# Nanobody substitutions at an N-acetyltransferase interface

The target is an N-acetyltransferase from the Bacteroidota/Chlorobiota group.

Target sequence: MLDVIQRLNLTIFKEQRVINTFDRDDLLMLLAYIDERPVGFKIGYRESRFVFYSAKGGVLPDHRRRGVARHLLHVMIEHARRSGYVRFAYDTFPNKHPGMTVLGLQEGFRVTRADYNTAYKDYRLRFEKKL

Starting nanobody, numbered sequentially along the chain: QVKLQQSGGGLVQPGGSLRLSCAASESLSSFERMGWYRQAPGNQRELVATITSGGSTKYADSVKGRFTISRDNAKNTVYLQMNNLEPGDTAVYYCNLIRLPNPNYIDIYWGQGTQVTVSS

A model of the two together, with the target as the first chain:
Amino acid sequence: MLDVIQRLNLTIFKEQRVINTFDRDDLLMLLAYIDERPVGFKIGYRESRFVFYSAKGGVLPDHRRRGVARHLLHVMIEHARRSGYVRFAYDTFPNKHPGMTVLGLQEGFRVTRADYNTAYKDYRLRFEKKL
Amino acid sequence: QVKLQQSGGGLVQPGGSLRLSCAASESLSSFERMGWYRQAPGNQRELVATITSGGSTKYADSVKGRFTISRDNAKNTVYLQMNNLEPGDTAVYYCNLIRLPNPNYIDIYWGQGTQVTVSS
């Protein structure tokens, strides 16, 4: 499973690193398949007692606009809700990845913070949704 | 391999009705979620209606009260009854079945698409 996610991540983001560490509480790695082909992934974990965090996700360019990201999001939200979390959160860089900004607003997330990220030299938005 | 065969689309006048069908090659009991999505040219697929394995339903606000999702487990078929159709309902409609074989995997199955056109 991790090797498939690593190949998807390289294709989608042009990066070898998926997330900084996989040593996380309540780590959930999701793979989405269409016609027996892996097309997208999403990785989340416990941020705090009450908050489940989606750390990274992506969909192959050829399969975008077909609801894959939304399906991945919904499955992860249900996991977080059933696991007893009260909020679901993620961060995105809207100038680089506007799709996650649009999806979050459409799915009822609220922007709760905007910060300049010195490592990325760009602004990052925090999206949160009550479960 | 799961196969989905859609039927029931077409051209209809405003105020008319259509019923879409989606026949699965496997038992519907193996799927966690069944649904209908639609897509106009240039747009993302949008949710129209879903039904869970437990029978819980959800509808987009734009179709609530006009569309009904249902299933026939004996025929392995999911239906979308569309009443009081409006020009804004014009789209390609896709049936969608979701299987969760384990906590880490999401198998997404799409039908081939059925054109619905609402025009005077």

All structures and outcomes described here are computed predictions, not experimental measurements.

## CDR3 position 108

The predicted verdict on I108→W is greatly reduced binding relative to the starting design, the initial reference. Binder I108 forms a backbone hydrogen bond with target strand residue Y33, while its side chain lies against target I34 and the helix residues V68 and H71. The candidate cannot be placed reliably, possibly because tryptophan is too bulky for this space between strand and helix.

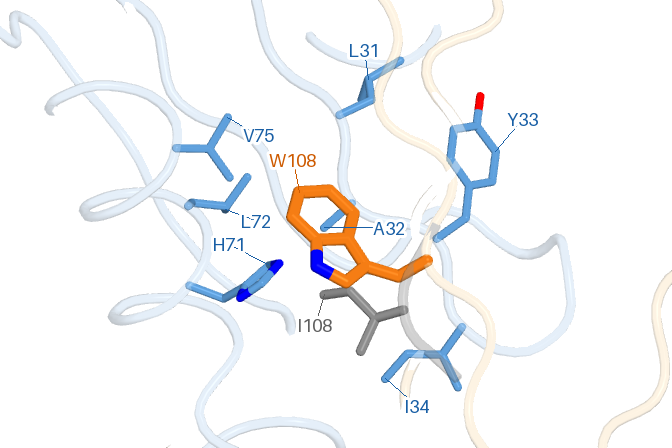
I108→W near target Y33, I34 and H71, with the old side chain in gray, the new one in orange and target residues in blue. Only one of the repeated predictions is pictured each time, with dashes for its possible hydrogen bonds; the description keeps to bonds found in a majority of the models.

For the I108→T candidate, predicted affinity declines sharply. Again, no dependable binding mode emerges. Threonine keeps the branching of isoleucine but is smaller and polar, which suggests that the site needs hydrophobic surface as well as a suitable size.

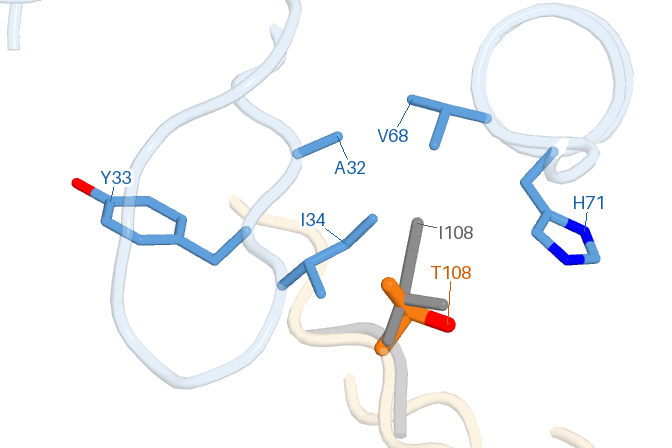
I108→T beside target I34, V68 and H71.

## CDR3 contacts with the helix and strand

The computed outcome of N96→Y + P103→E is improved engagement of the target. Binder N96 hydrogen-bonds to target H71, whereas Y96 packs against it. The binder framework also gains contacts: Y37 meets target G67 and hydrogen-bonds to H71, and W110 reaches target I34. Binder position 103 only grazes target L28 and L30 with either side chain. The contacts point toward position 96, but this candidate does not separate the substitutions. Both enter the reference.

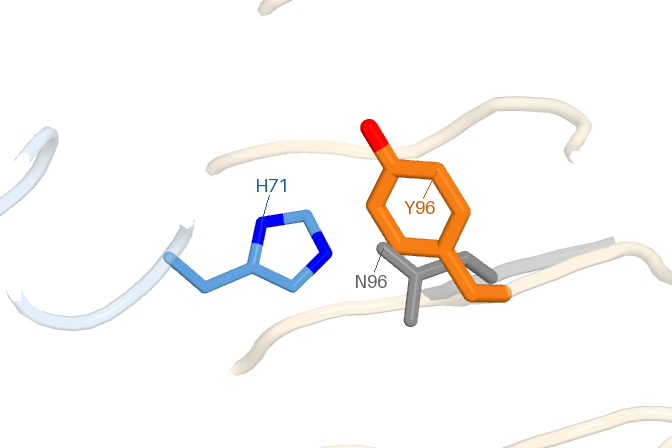
N96→Y next to target H71.

The next candidate, N104→R, is modelled as a looser binder than the reference. Binder N104 touches target M1, pairs with the backbone of L31 and hydrogen-bonds to the backbone of M29. Arginine keeps the first two interactions but loses the bond to M29, and binder I106 loses contact with target A32. The short amide seems better suited to reaching the strand backbone than a long, charged side chain.

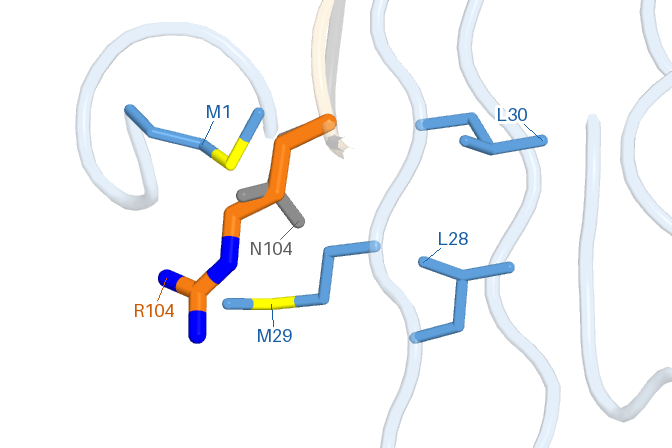
N104→R with target M1, L28, M29 and L30.

For N104→I, binding is expected to deteriorate severely. Isoleucine has no side-chain group that could hydrogen-bond to target M29. This may contribute, although the candidate's placement is too uncertain to show which contacts survive.

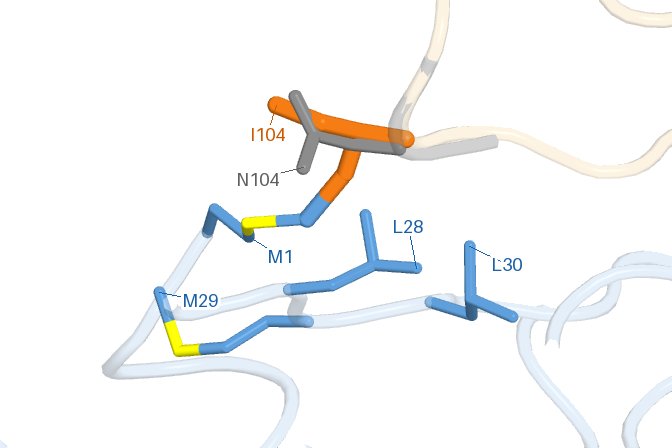
N104→I with target M1, L28, M29 and L30.

With I106→G + I108→L, the binder's predicted hold loosens greatly. In the reference, binder I106 pairs with the backbones of target L31 and Y33, and its side chain rests on L30, A32, L72 and V75. Glycine removes that hydrophobic side chain and makes the backbone more flexible, while leucine at 108 reshapes the group facing target V68 and H71. No reliable complex results, and neither substitution can be blamed alone.

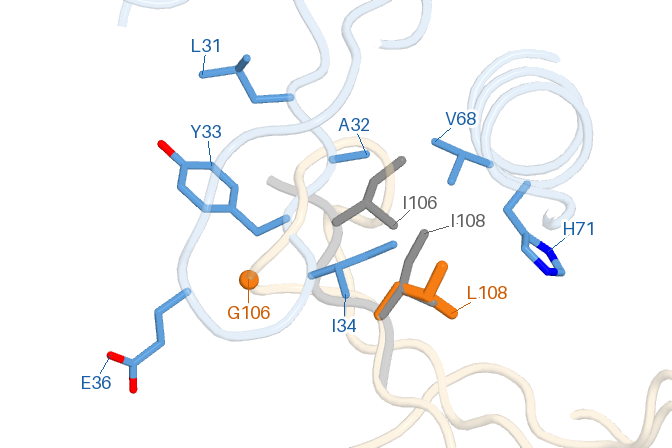
I106→G + I108→L overlaid on the reference pose, near target L31, Y33, V68 and H71.

The modelled verdict on R33→K + Y105→F is much weaker binding. Binder R33, in CDR1, only brushes target H74 and E78, while binder Y105 lies against target M1, L31 and Y33. The substitutions preserve a positive charge and an aromatic ring, respectively, yet the candidate has no well-defined placement. The contacts do not explain so large a loss.

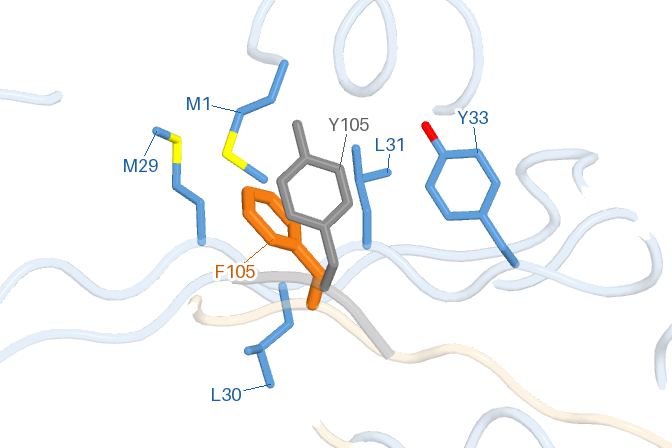
Y105→F overlaid on the reference pose, near target M1, L31 and Y33.

For I98→Q + N104→F + I106→Q + I108→Q, computed affinity falls steeply. Polar glutamines replace the binder isoleucines that cover the target's helix and strand, including I98 against target H71. Phenylalanine also removes the amide at binder position 104. Lost hydrophobic packing is a plausible cause, but the substitutions are confounded and the complex cannot be modelled with confidence.

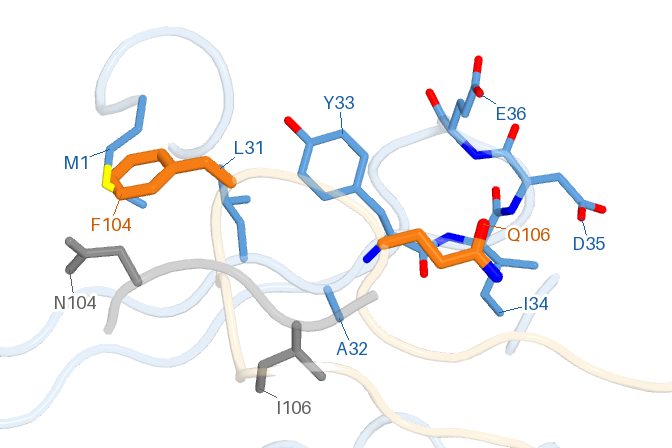
N104→F + I106→Q overlaid on the reference pose, near target M1, L31, A32 and Y33.

## Around target H71

The predicted outcome of Y96→F is essentially no change in engagement. Phenylalanine lies against target H71 as tyrosine does, suggesting that the ring matters here and the hydroxyl adds little. The reference keeps Y96.

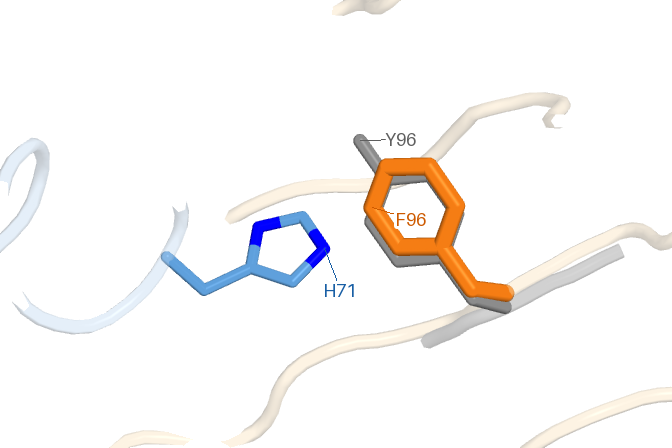
Y96→F next to target H71.

The I106→L candidate is predicted to be a tighter binder than the reference. Leucine retains the backbone bonds to target L31 and Y33 and the packing against L30, A32, L72 and V75, and it also reaches H71. Moving the branch one carbon outward apparently fits the same hydrophobic volume better to the helix. L106 is carried forward.

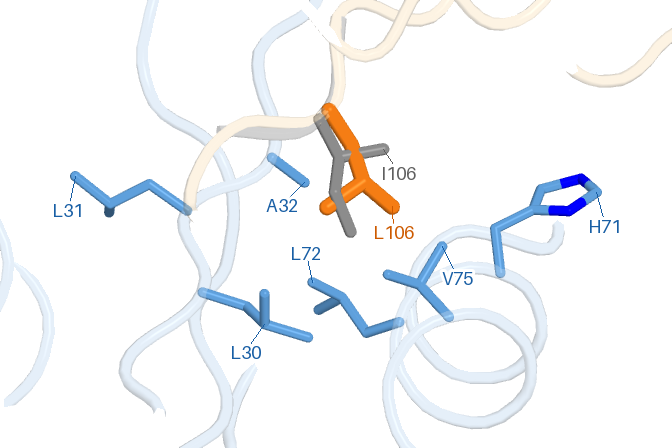
I106→L among target L30, A32, H71, L72 and V75.

## Along the target strand

For N104→I + D107→N, binding is expected to deteriorate. Binder I104 keeps the contact with target M1 and the backbone pairing with L31, but lacks the bond to M29. Binder position 107 remains at the fringe of target Y33. Elsewhere, binder Y105 loses target M1 and binder L100 gains target V75. The result agrees with the earlier losses at 104, although an effect of N107 cannot be excluded.

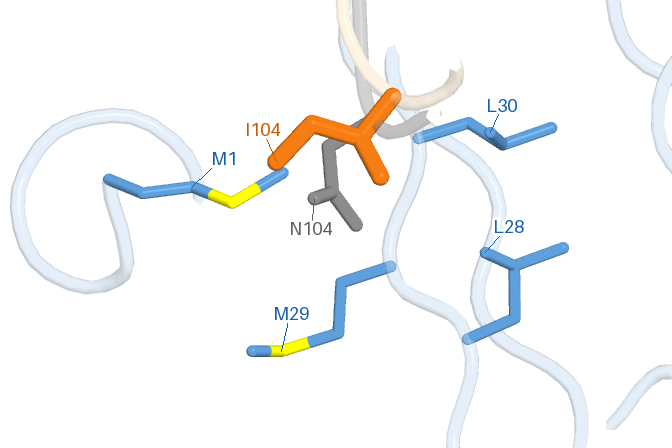
N104→I beside target M1 and strand residues L28 to L30.

With D107→T, the modelled hold on the target tightens. Aspartate makes only glancing contact with target Y33, whereas threonine packs against it, perhaps because an uncharged, methyl-bearing side chain suits the aromatic ring. Binder L100 gains contact with target V75, while binder L106 loses target L30. T107 joins the reference.

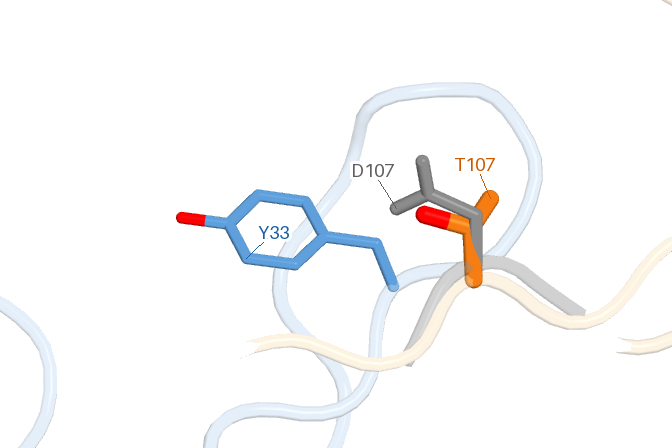
D107→T beside target Y33.

## CDR1 and the helix-facing side of CDR3

The computed verdict on S30→R + R33→P + I98→L + P101→I is improved binding. Binder L98 rests on target H71, as I98 does. Binder positions 30 and 101 make no persistent target contact before or after, and P33 gives up the marginal contacts with target H74 and E78. Binder L106 also loses target A32. These contacts do not explain the gain, and no single substitution can be credited. All four enter the reference.

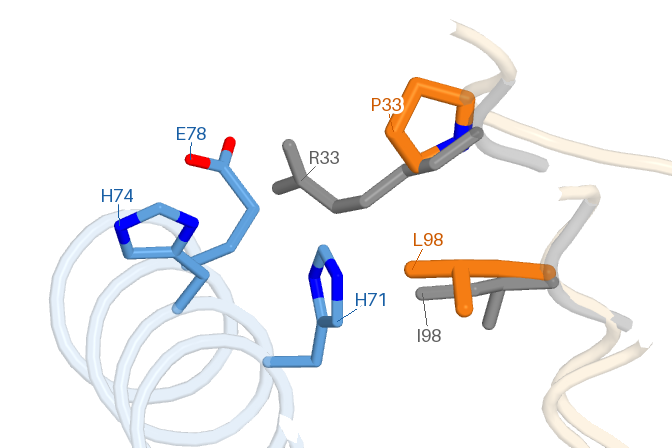
I98→L + R33→P with target H71, H74 and E78.

For E32→I + Y96→N, predicted affinity declines greatly. Binder position 32 has no stable target contact in either form, and N96 trades ring packing on target H71 for a hydrogen bond. Binder Y37 loses its own hydrogen bond to H71, and binder W110 leaves target I34. New contacts from binder L106 to target A32 and from binder I108 to target I34 apparently do not compensate.

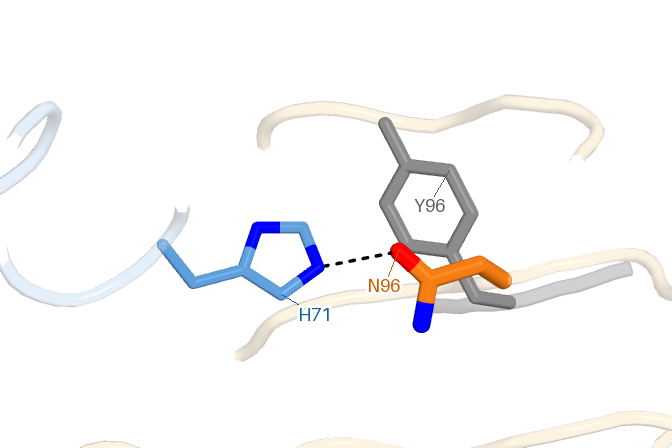
Y96→N, from the paired substitution, beside target H71.

The modelled outcome of Y96→N alone is a loss of engagement. N96 again hydrogen-bonds to target H71, and the backbone of binder G42 gains a bond to target R65. However, binder Y37 loses target G67 and binder W110 loses target I34. This candidate isolates the benefit of tyrosine over asparagine, which may include supporting those framework contacts. The larger loss in the preceding candidate suggests that E32→I adds a cost in that background.

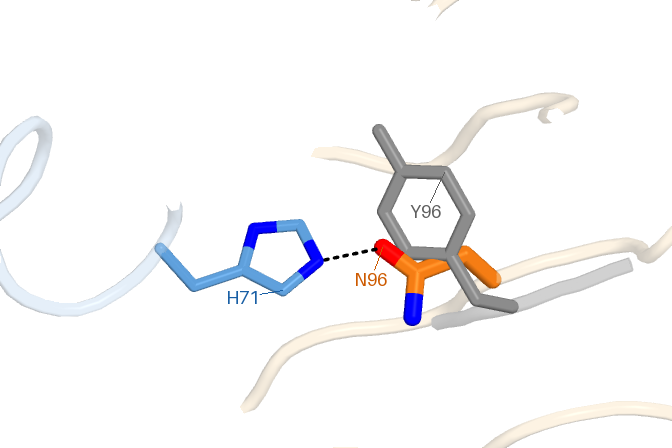
Y96→N alone, beside target H71.

## The overall interface

The best design carries S30→R + R33→P + N96→Y + I98→L + P101→I + P103→E + I106→L + D107→T. It is predicted to bind far better than the starting nanobody, with moderate confidence in the modelled interface.

Final sequence: QVKLQQSGGGLVQPGGSLRLSCAASESLSRFEPMGWYRQAPGNQRELVATITSGGSTKYADSVKGRFTISRDNAKNTVYLQMNNLEPGDTAVYYCYLLRLINENYLTIYWGQGTQVTVSS

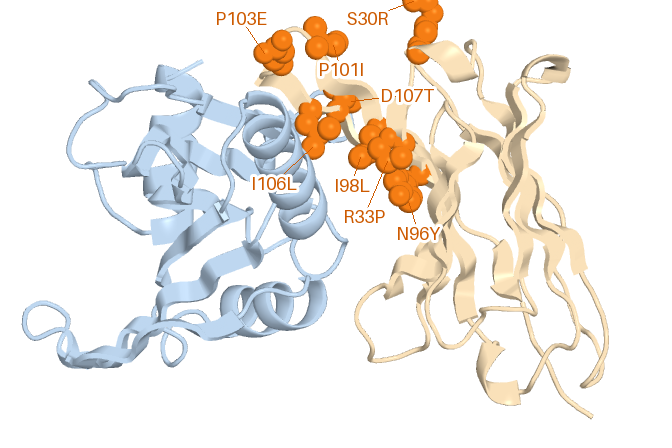
The final complex, with the target in pale blue, the binder in pale orange and side chains that differ from the start as orange spheres.

The predictions favor a CDR3 whose backbone, at positions 104, 106 and 108, pairs with target L31 and Y33 while hydrophobic side chains cover the helix around H71. The preferred binder residues are asparagine at 104 for its bond to the target M29 backbone, leucine at 106, isoleucine at 108, and tyrosine or phenylalanine at 96. Threonine is favored over aspartate at 107, although its packing on target Y33 is not among the final design's main contacts. Binder L98, L100 and Y105 extend the packing, and framework residues Q1, Y37, Q44, R45 and W110 complete the interface.

The predictions disfavor tryptophan or threonine at 108, losing the amide at 104, and trading the ring at 96 for asparagine's hydrogen bond. Combinations that strip hydrophobic side chains from CDR3 also fare poorly, as does the seemingly conservative R33→K + Y105→F.